Engineer: The target is a putative cytoplasmic chaperone from bacteria.

Target sequence: MQKLAIDKFINFLQNPPNHFLLEKLKKEEFWQNWFLKNNSKLQCTALKLLSSSNEDDKLIASDFTSLFLSDVDYVKAPPFASFYLDENKEIYSDNSDKVKQIFAQNNFFSFFNEEPADSLINELLFISFLIKKQDDITLQKFLKEEFFIWFNMWSFDVINKAKTHFYKALTMLMQDFFNQLNTKF

Starting binder: MEFEEQEKRADQVVEYLIDFFEDSDDEEEIELAKKMLQELKKLFKDGKISWETFLKYLKIIYQINFLF

Predicted structure:
Amino acid sequence: MQKLAIDKFINFLQNPPNHFLLEKLKKEEFWQNWFLKNNSKLQCTALKLLSSSNEDDKLIASDFTSLFLSDVDYVKAPPFASFYLDENKEIYSDNSDKVKQIFAQNNFFSFFNEEPADSLINELLFISFLIKKQDDITLQKFLKEEFFIWFNMWSFDVINKAKTHFYKALTMLMQDFFNQLNTKF
Amino acid sequence: MEFEEQEKRADQVVEYLIDFFEDSDDEEEIELAKKMLQELKKLFKDGKISWETFLKYLKIIYQINFLF
């Protein structure tokens, strides 16, 4: 289910996995049993890296912080569209207001309300909402005019700057997912 | 945000999360998640928890159920 995959991405992007979650993922063979398997080389590579990696939780958490949470001068891949689209690289820009308006026009409220509307997590939750609602017209428009413009920049930065296979491969898995989602249009 | 609008949005976000759980194969998990979300919403609407506390617990429920 495409909606379920997005929800997993959101959860892995909210917090780095702790030791107990990493053990559970291995025990249950979570990546080996990925529920949206396809014939893509990109997906196969991502799932192999995720399933075979033995990185400890402290390394993954350190990488999460350096990739996503550090101060604006040091953060490697901040997950906010405004960072990539605004000339001053500031969050809560005109793009944030634009996306907030798109949410309002679609009667969508995100419970991630401490983040700008154009954060990765909020845009992912909106995409999940549109998939469940089966609003393919709005979904195609949002993907083309907002999401892909900056997601490709963010995902490139994560893959080239991450210190862990975990975040490189998770991001590759997301790239494959959205490539497949976009082929419907 | 005023309380009336918060009540409307509480209904909306609980509905979104119930929809996520209805895609599960485990009917016991679905019913437990529904009960937790309805009770959390009731606590907020009855004034027993703040809007911020409601959203905090809602995020926790979301994270727990979609990882397991």

Analyst: Every structure and binding effect discussed here is computed, and none is measured.

Engineer: What does F68L do at the binder's C-terminus?

Analyst: Predicted affinity is about unchanged. F68 rests against the target's K24, while the leucine makes a backbone hydrogen bond to it. Elsewhere, binder M1, Q12 and Y16 lose contacts with the target, so gains and losses may cancel. We keep the starting design.

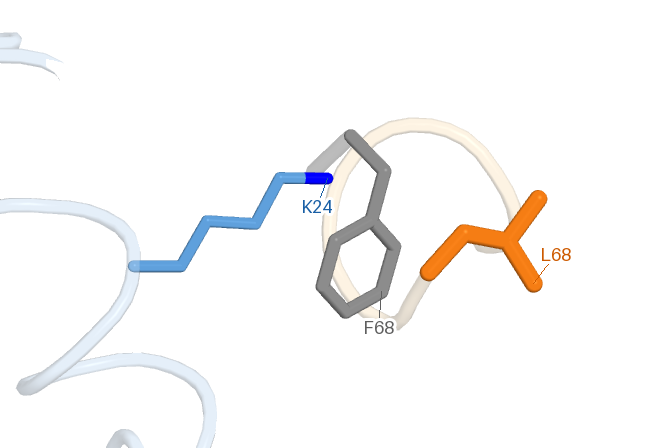
F68L beside target K24, with the old binder overlaid on the new pose; close-ups show old side chains in gray, new ones in orange and target residues in blue. Throughout, dashed lines are the polar contacts of just the one model drawn; the text follows the consensus of the predictions, so the two can differ.

Engineer: And R9F, in the binder's first helix?

Analyst: The modelled interface improves. Arginine lies against target F109, and phenylalanine keeps that contact while reaching N107. An aromatic ring plausibly suits this greasy patch better than a charged group. Binder D19 also gains a salt bridge to target K3, though Y62 loses its hydrogen bond to target D7. This mutant becomes the best design so far.

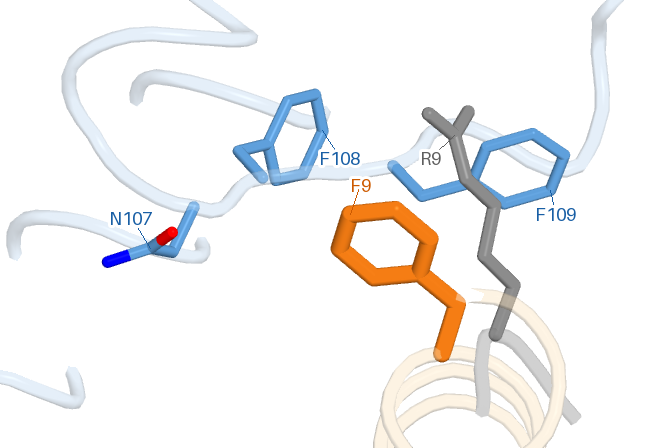
R9F with target N107, F108 and F109.

Engineer: With F9 in place, what about L17D in the same helix?

Analyst: Predicted affinity is much lower. Leucine sits against the target's F111, and with aspartate there is no reliable bound arrangement. Burying a carboxylate beside an aromatic ring is probably too costly. L17 stays.

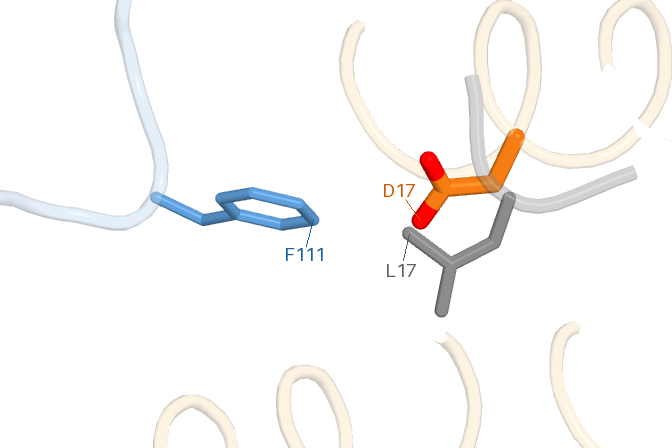
L17D with target F111.

Engineer: Suppose we combine V13I, L17W and F68W.

Analyst: The predicted effect is negative. In the first helix, I13 still meets target F109 but loses valine's contact with F111, while W17 retains F111. At the tail, F68 now lies along target K8, N11, F12 and L21 and bonds to K24 through the backbone, whereas tryptophan only grazes L21 and K24. Salt bridges to target K3, K8 and E114 also disappear. The extra bulk may disturb the fit, but no single substitution can be blamed, and none is kept.

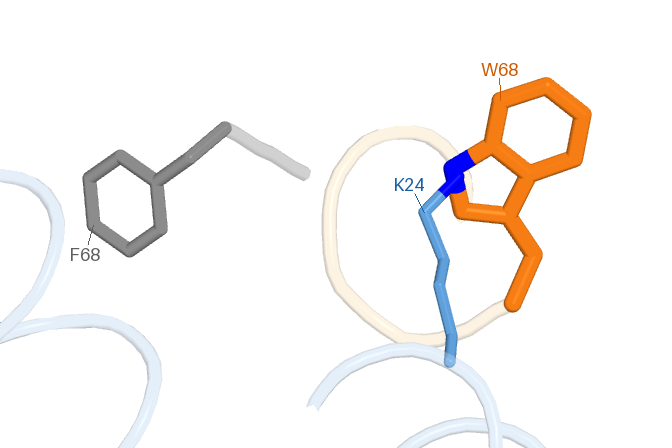
F68W near target K24, with the old binder overlaid on the new pose.

Engineer: How does a mutant with F9V, V13Q and Y16L fare?

Analyst: It is far less likely to bind, by the model. These first-helix residues cover the target's aromatic patch: F9 touches N107 and F109, V13 touches F109 and F111, and Y16 touches F108, F111 and F129. The mutant finds no convincing pose. Shrinking the rings and adding a polar amide may leave the patch poorly covered, though their effects can't be separated. We drop all three.

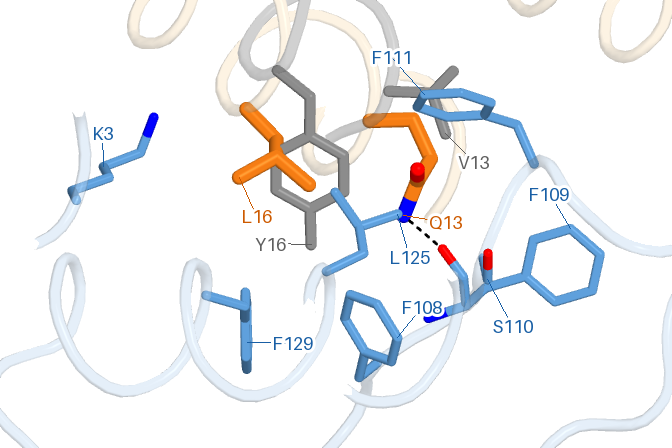
Y16L and V13Q with target K3, F108, F109, S110, F111, L125 and F129.

Engineer: What happens with E15Y, also in the first helix?

Analyst: The modelled interface deteriorates sharply. Glutamate lies against the target's K132 and forms a salt bridge with it. Tyrosine cannot supply that charge, which may explain why the binder no longer settles into a clear position. E15 remains.

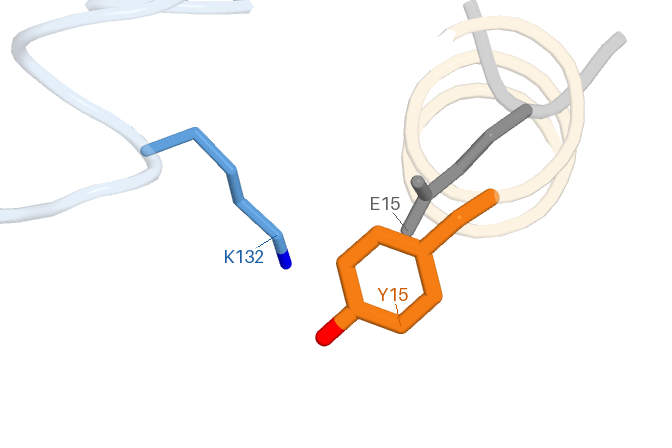
E15Y with target K132.

Engineer: And F20N, further along that helix?

Analyst: It is expected to reduce affinity. The phenylalanine contacts target D7 and L125, while the mutant's placement is uncertain. A small polar amide probably cannot replace the ring's nonpolar surface against L125. We keep F20.

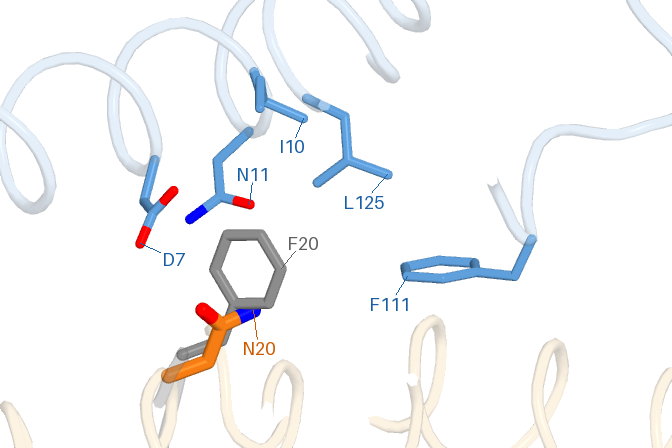
F20N overlaid on the earlier design's pose, with target D7, I10, N11, F111 and L125.

Engineer: What about Y16K on its own?

Analyst: The predicted effect is strongly negative. Tyrosine nestles among the target's F108, F111 and F129, and lysine yields no dependable pose. A positive charge is likely unwelcome in such nonpolar surroundings, especially with target K132 nearby. The substitution is discarded.

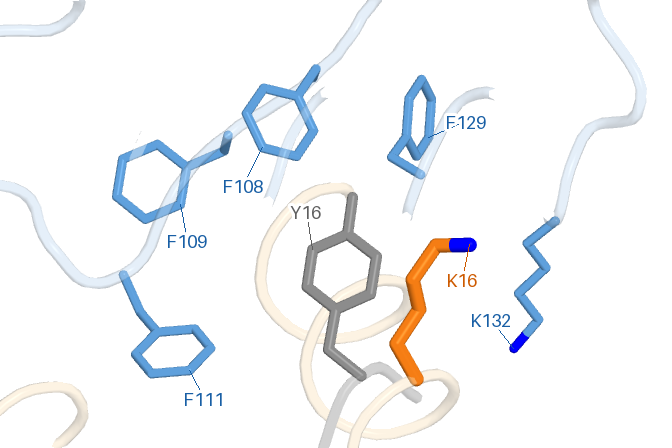
Y16K overlaid on the earlier design's pose, with target F108, F109, F111, F129 and K132.

Engineer: Back at binder position 20, what does F20W give?

Analyst: Predicted affinity is lower. Phenylalanine's contacts with target D7 and L125 give way to an unresolved pose. Since asparagine also loses ground, size and shape seem to matter along with nonpolar character, and the indole may be too large. F20 stays again.

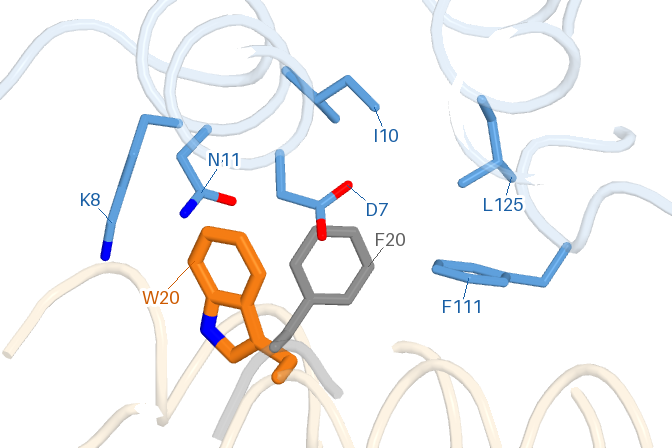
F20W overlaid on the earlier design's pose, with target D7, K8, I10, N11, F111 and L125.

Engineer: How about Q12L in the first helix?

Analyst: By the model, this mutant is less likely to bind. Glutamine hydrogen-bonds to the target's backbone at N107 and F109. Leucine's side chain cannot do that, and no clear pose emerges. The amide probably helps register the helix against this loop, so we retain it.

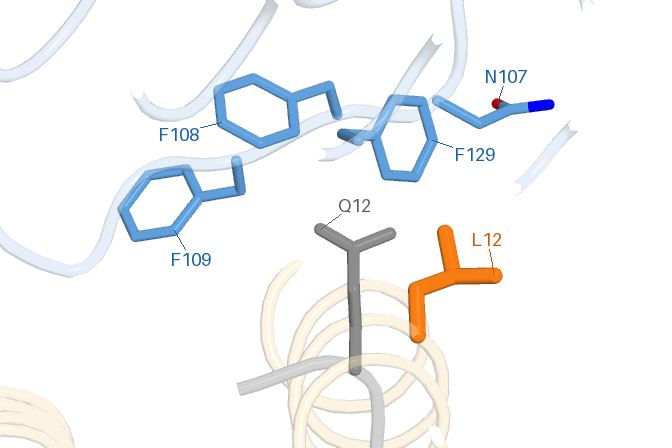
Q12L with target N107, F108, F109 and F129.

Engineer: Turning to the binder's third helix, what does L55S do?

Analyst: It is expected to reduce affinity greatly. Leucine presses against target F109, and the serine mutant has no well-defined placement. A short polar side chain may leave a gap by that ring, or loosen the binder's own helix packing. L55 is kept.

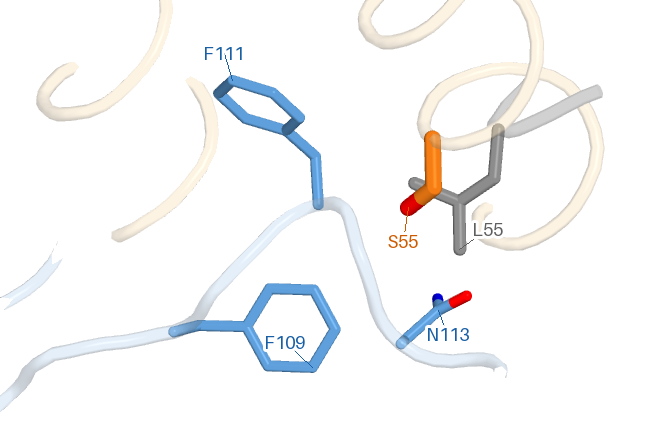
L55S with target F109, F111 and N113.

Engineer: What if we make D23N, D25N and F68L together?

Analyst: Predicted affinity is higher. At the end of the first helix, N23 keeps aspartate's contact with target L4 but gives up the salt bridge to K8. In the following loop, D25 sits near the target's E28, so asparagine removes a likely repulsion, while only brushing target K24. The tail shifts from target K8, N11, F12, L21 and K24 to a nonpolar patch of L21, L25 and F30. F68L alone is neutral in the starting design, but that is a different background, so credit can't be assigned. All three carry forward in the best design so far.

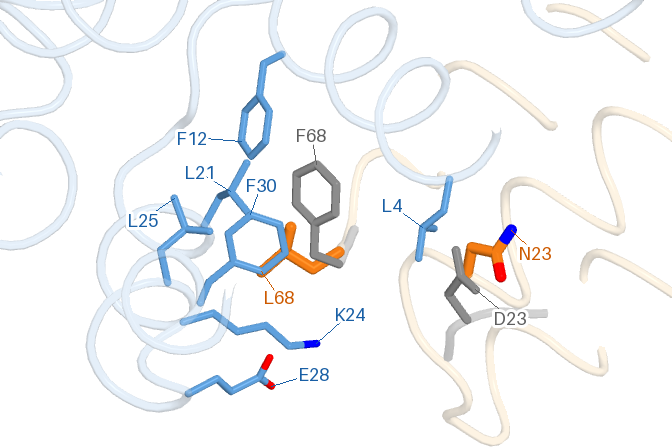
F68L and D23N with target L4, F12, L21, K24, L25, E28 and F30.

Engineer: From there, what about W51M in the third helix?

Analyst: Predicted affinity is far lower. Tryptophan lies against the target's F109, and methionine gives no trustworthy pose. Methionine is nonpolar too, so the broad, rigid ring is probably what matters. We keep W51.

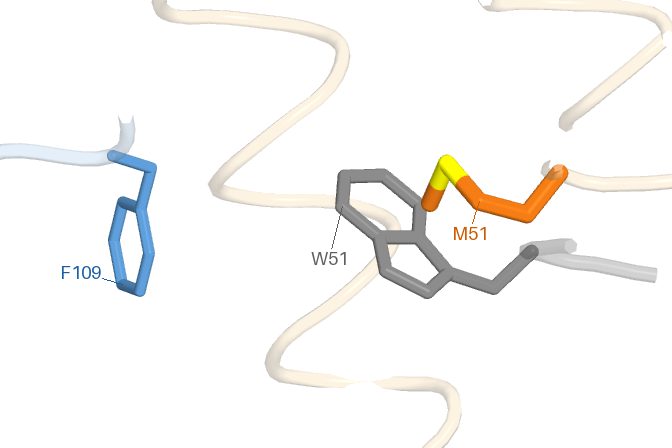
W51M with target F109.

Engineer: And Y16I, back in the first helix?

Analyst: This substitution is expected to enhance affinity. In the current design, tyrosine hydrogen-bonds to target D7 and contacts F111 and L125. Isoleucine only skims F108, F111 and L125, so its own contacts don't explain the gain. Binder D19 and F20 pick up contacts with target K3 and L125 respectively, while L68 loses target L25. Perhaps a compact nonpolar residue lets the helix settle without introducing lysine's charge. The earlier leucine came with other substitutions, so it isn't a clean comparison. This is now the best design so far.

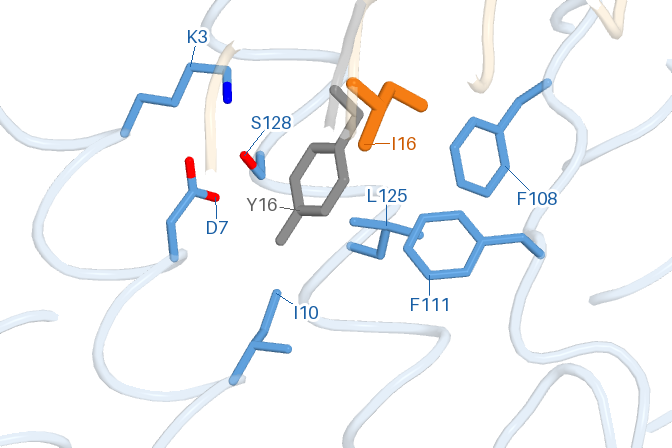
Y16I with target K3, D7, I10, F108, F111, L125 and S128.

Engineer: What does F9E do to that design?

Analyst: The modelled interface deteriorates badly. The ring spans target N107, F108 and F109, whereas glutamate leaves the pose undetermined. Phenylalanine outperforms both arginine and glutamate here, suggesting that the site prefers nonpolar surface to either charge. F9 remains.

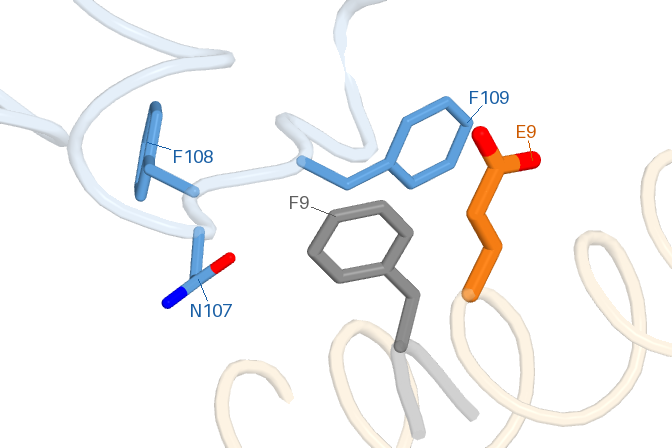
F9E with target N107, F108 and F109.

Engineer: And Q63S, in the third helix?

Analyst: The predicted effect is positive. Neither glutamine nor serine makes lasting contact with the target, so any benefit seems indirect. Nearby, binder F66 gains contacts with target N15 and L21, perhaps because the end of the helix adjusts. We carry S63 forward.

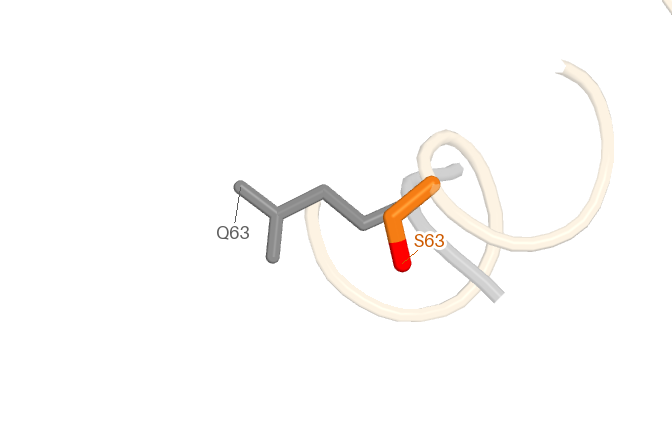
Q63S, with no target residue close enough to be drawn.

Engineer: Which design comes out best overall?

Analyst: The one carrying R9F, Y16I, D23N, D25N, Q63S and F68L. Its predicted affinity is much higher than the starting design's, and its interface is modelled with confidence.

Final binder: MEFEEQEKFADQVVEILIDFFENSNDEEEIELAKKMLQELKKLFKDGKISWETFLKYLKIIYSINFLL

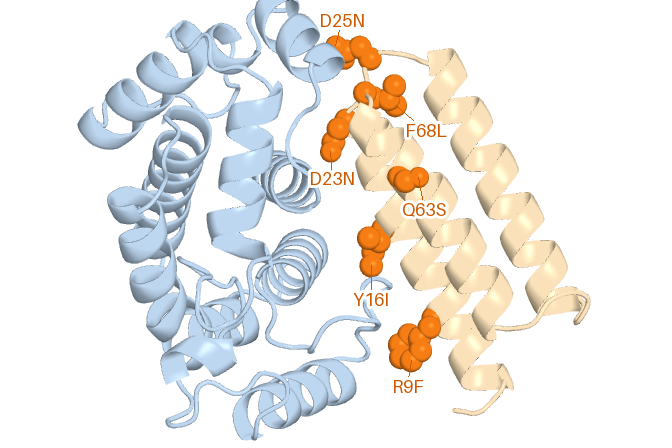
The whole final complex, with the target in pale blue, the binder in pale orange and side chains that differ from the start as orange spheres.

Engineer: So what does this target want from a binder?

Analyst: Above all, the predictions favor nonpolar cover for its exposed F109 and F111. Binder F9, V13, W51 and L55 surround F109, with rings preferred at 9 and 51, while L58, K59 and Y62 meet F111. Binder F20 fits by target I10 and L125, position 17 does best as leucine among the residues tried, and isoleucine suits 16. Toward the tail, binder Y62 and N65 hydrogen-bond to target N11, and F66 reaches P17 and L21.

They also favor specific polar partners: an amide at binder 12 for the target's loop backbone, and acids at 15 and 19 for its K132 and K3. A neutral residue at binder 25 may help, though that is never isolated. They argue against the charged residues tried at binder 9, 16 and 17, small polar ones at 20 and 55, tryptophan at 20, and trading the polar side chains at 12 or 15 for greasier ones.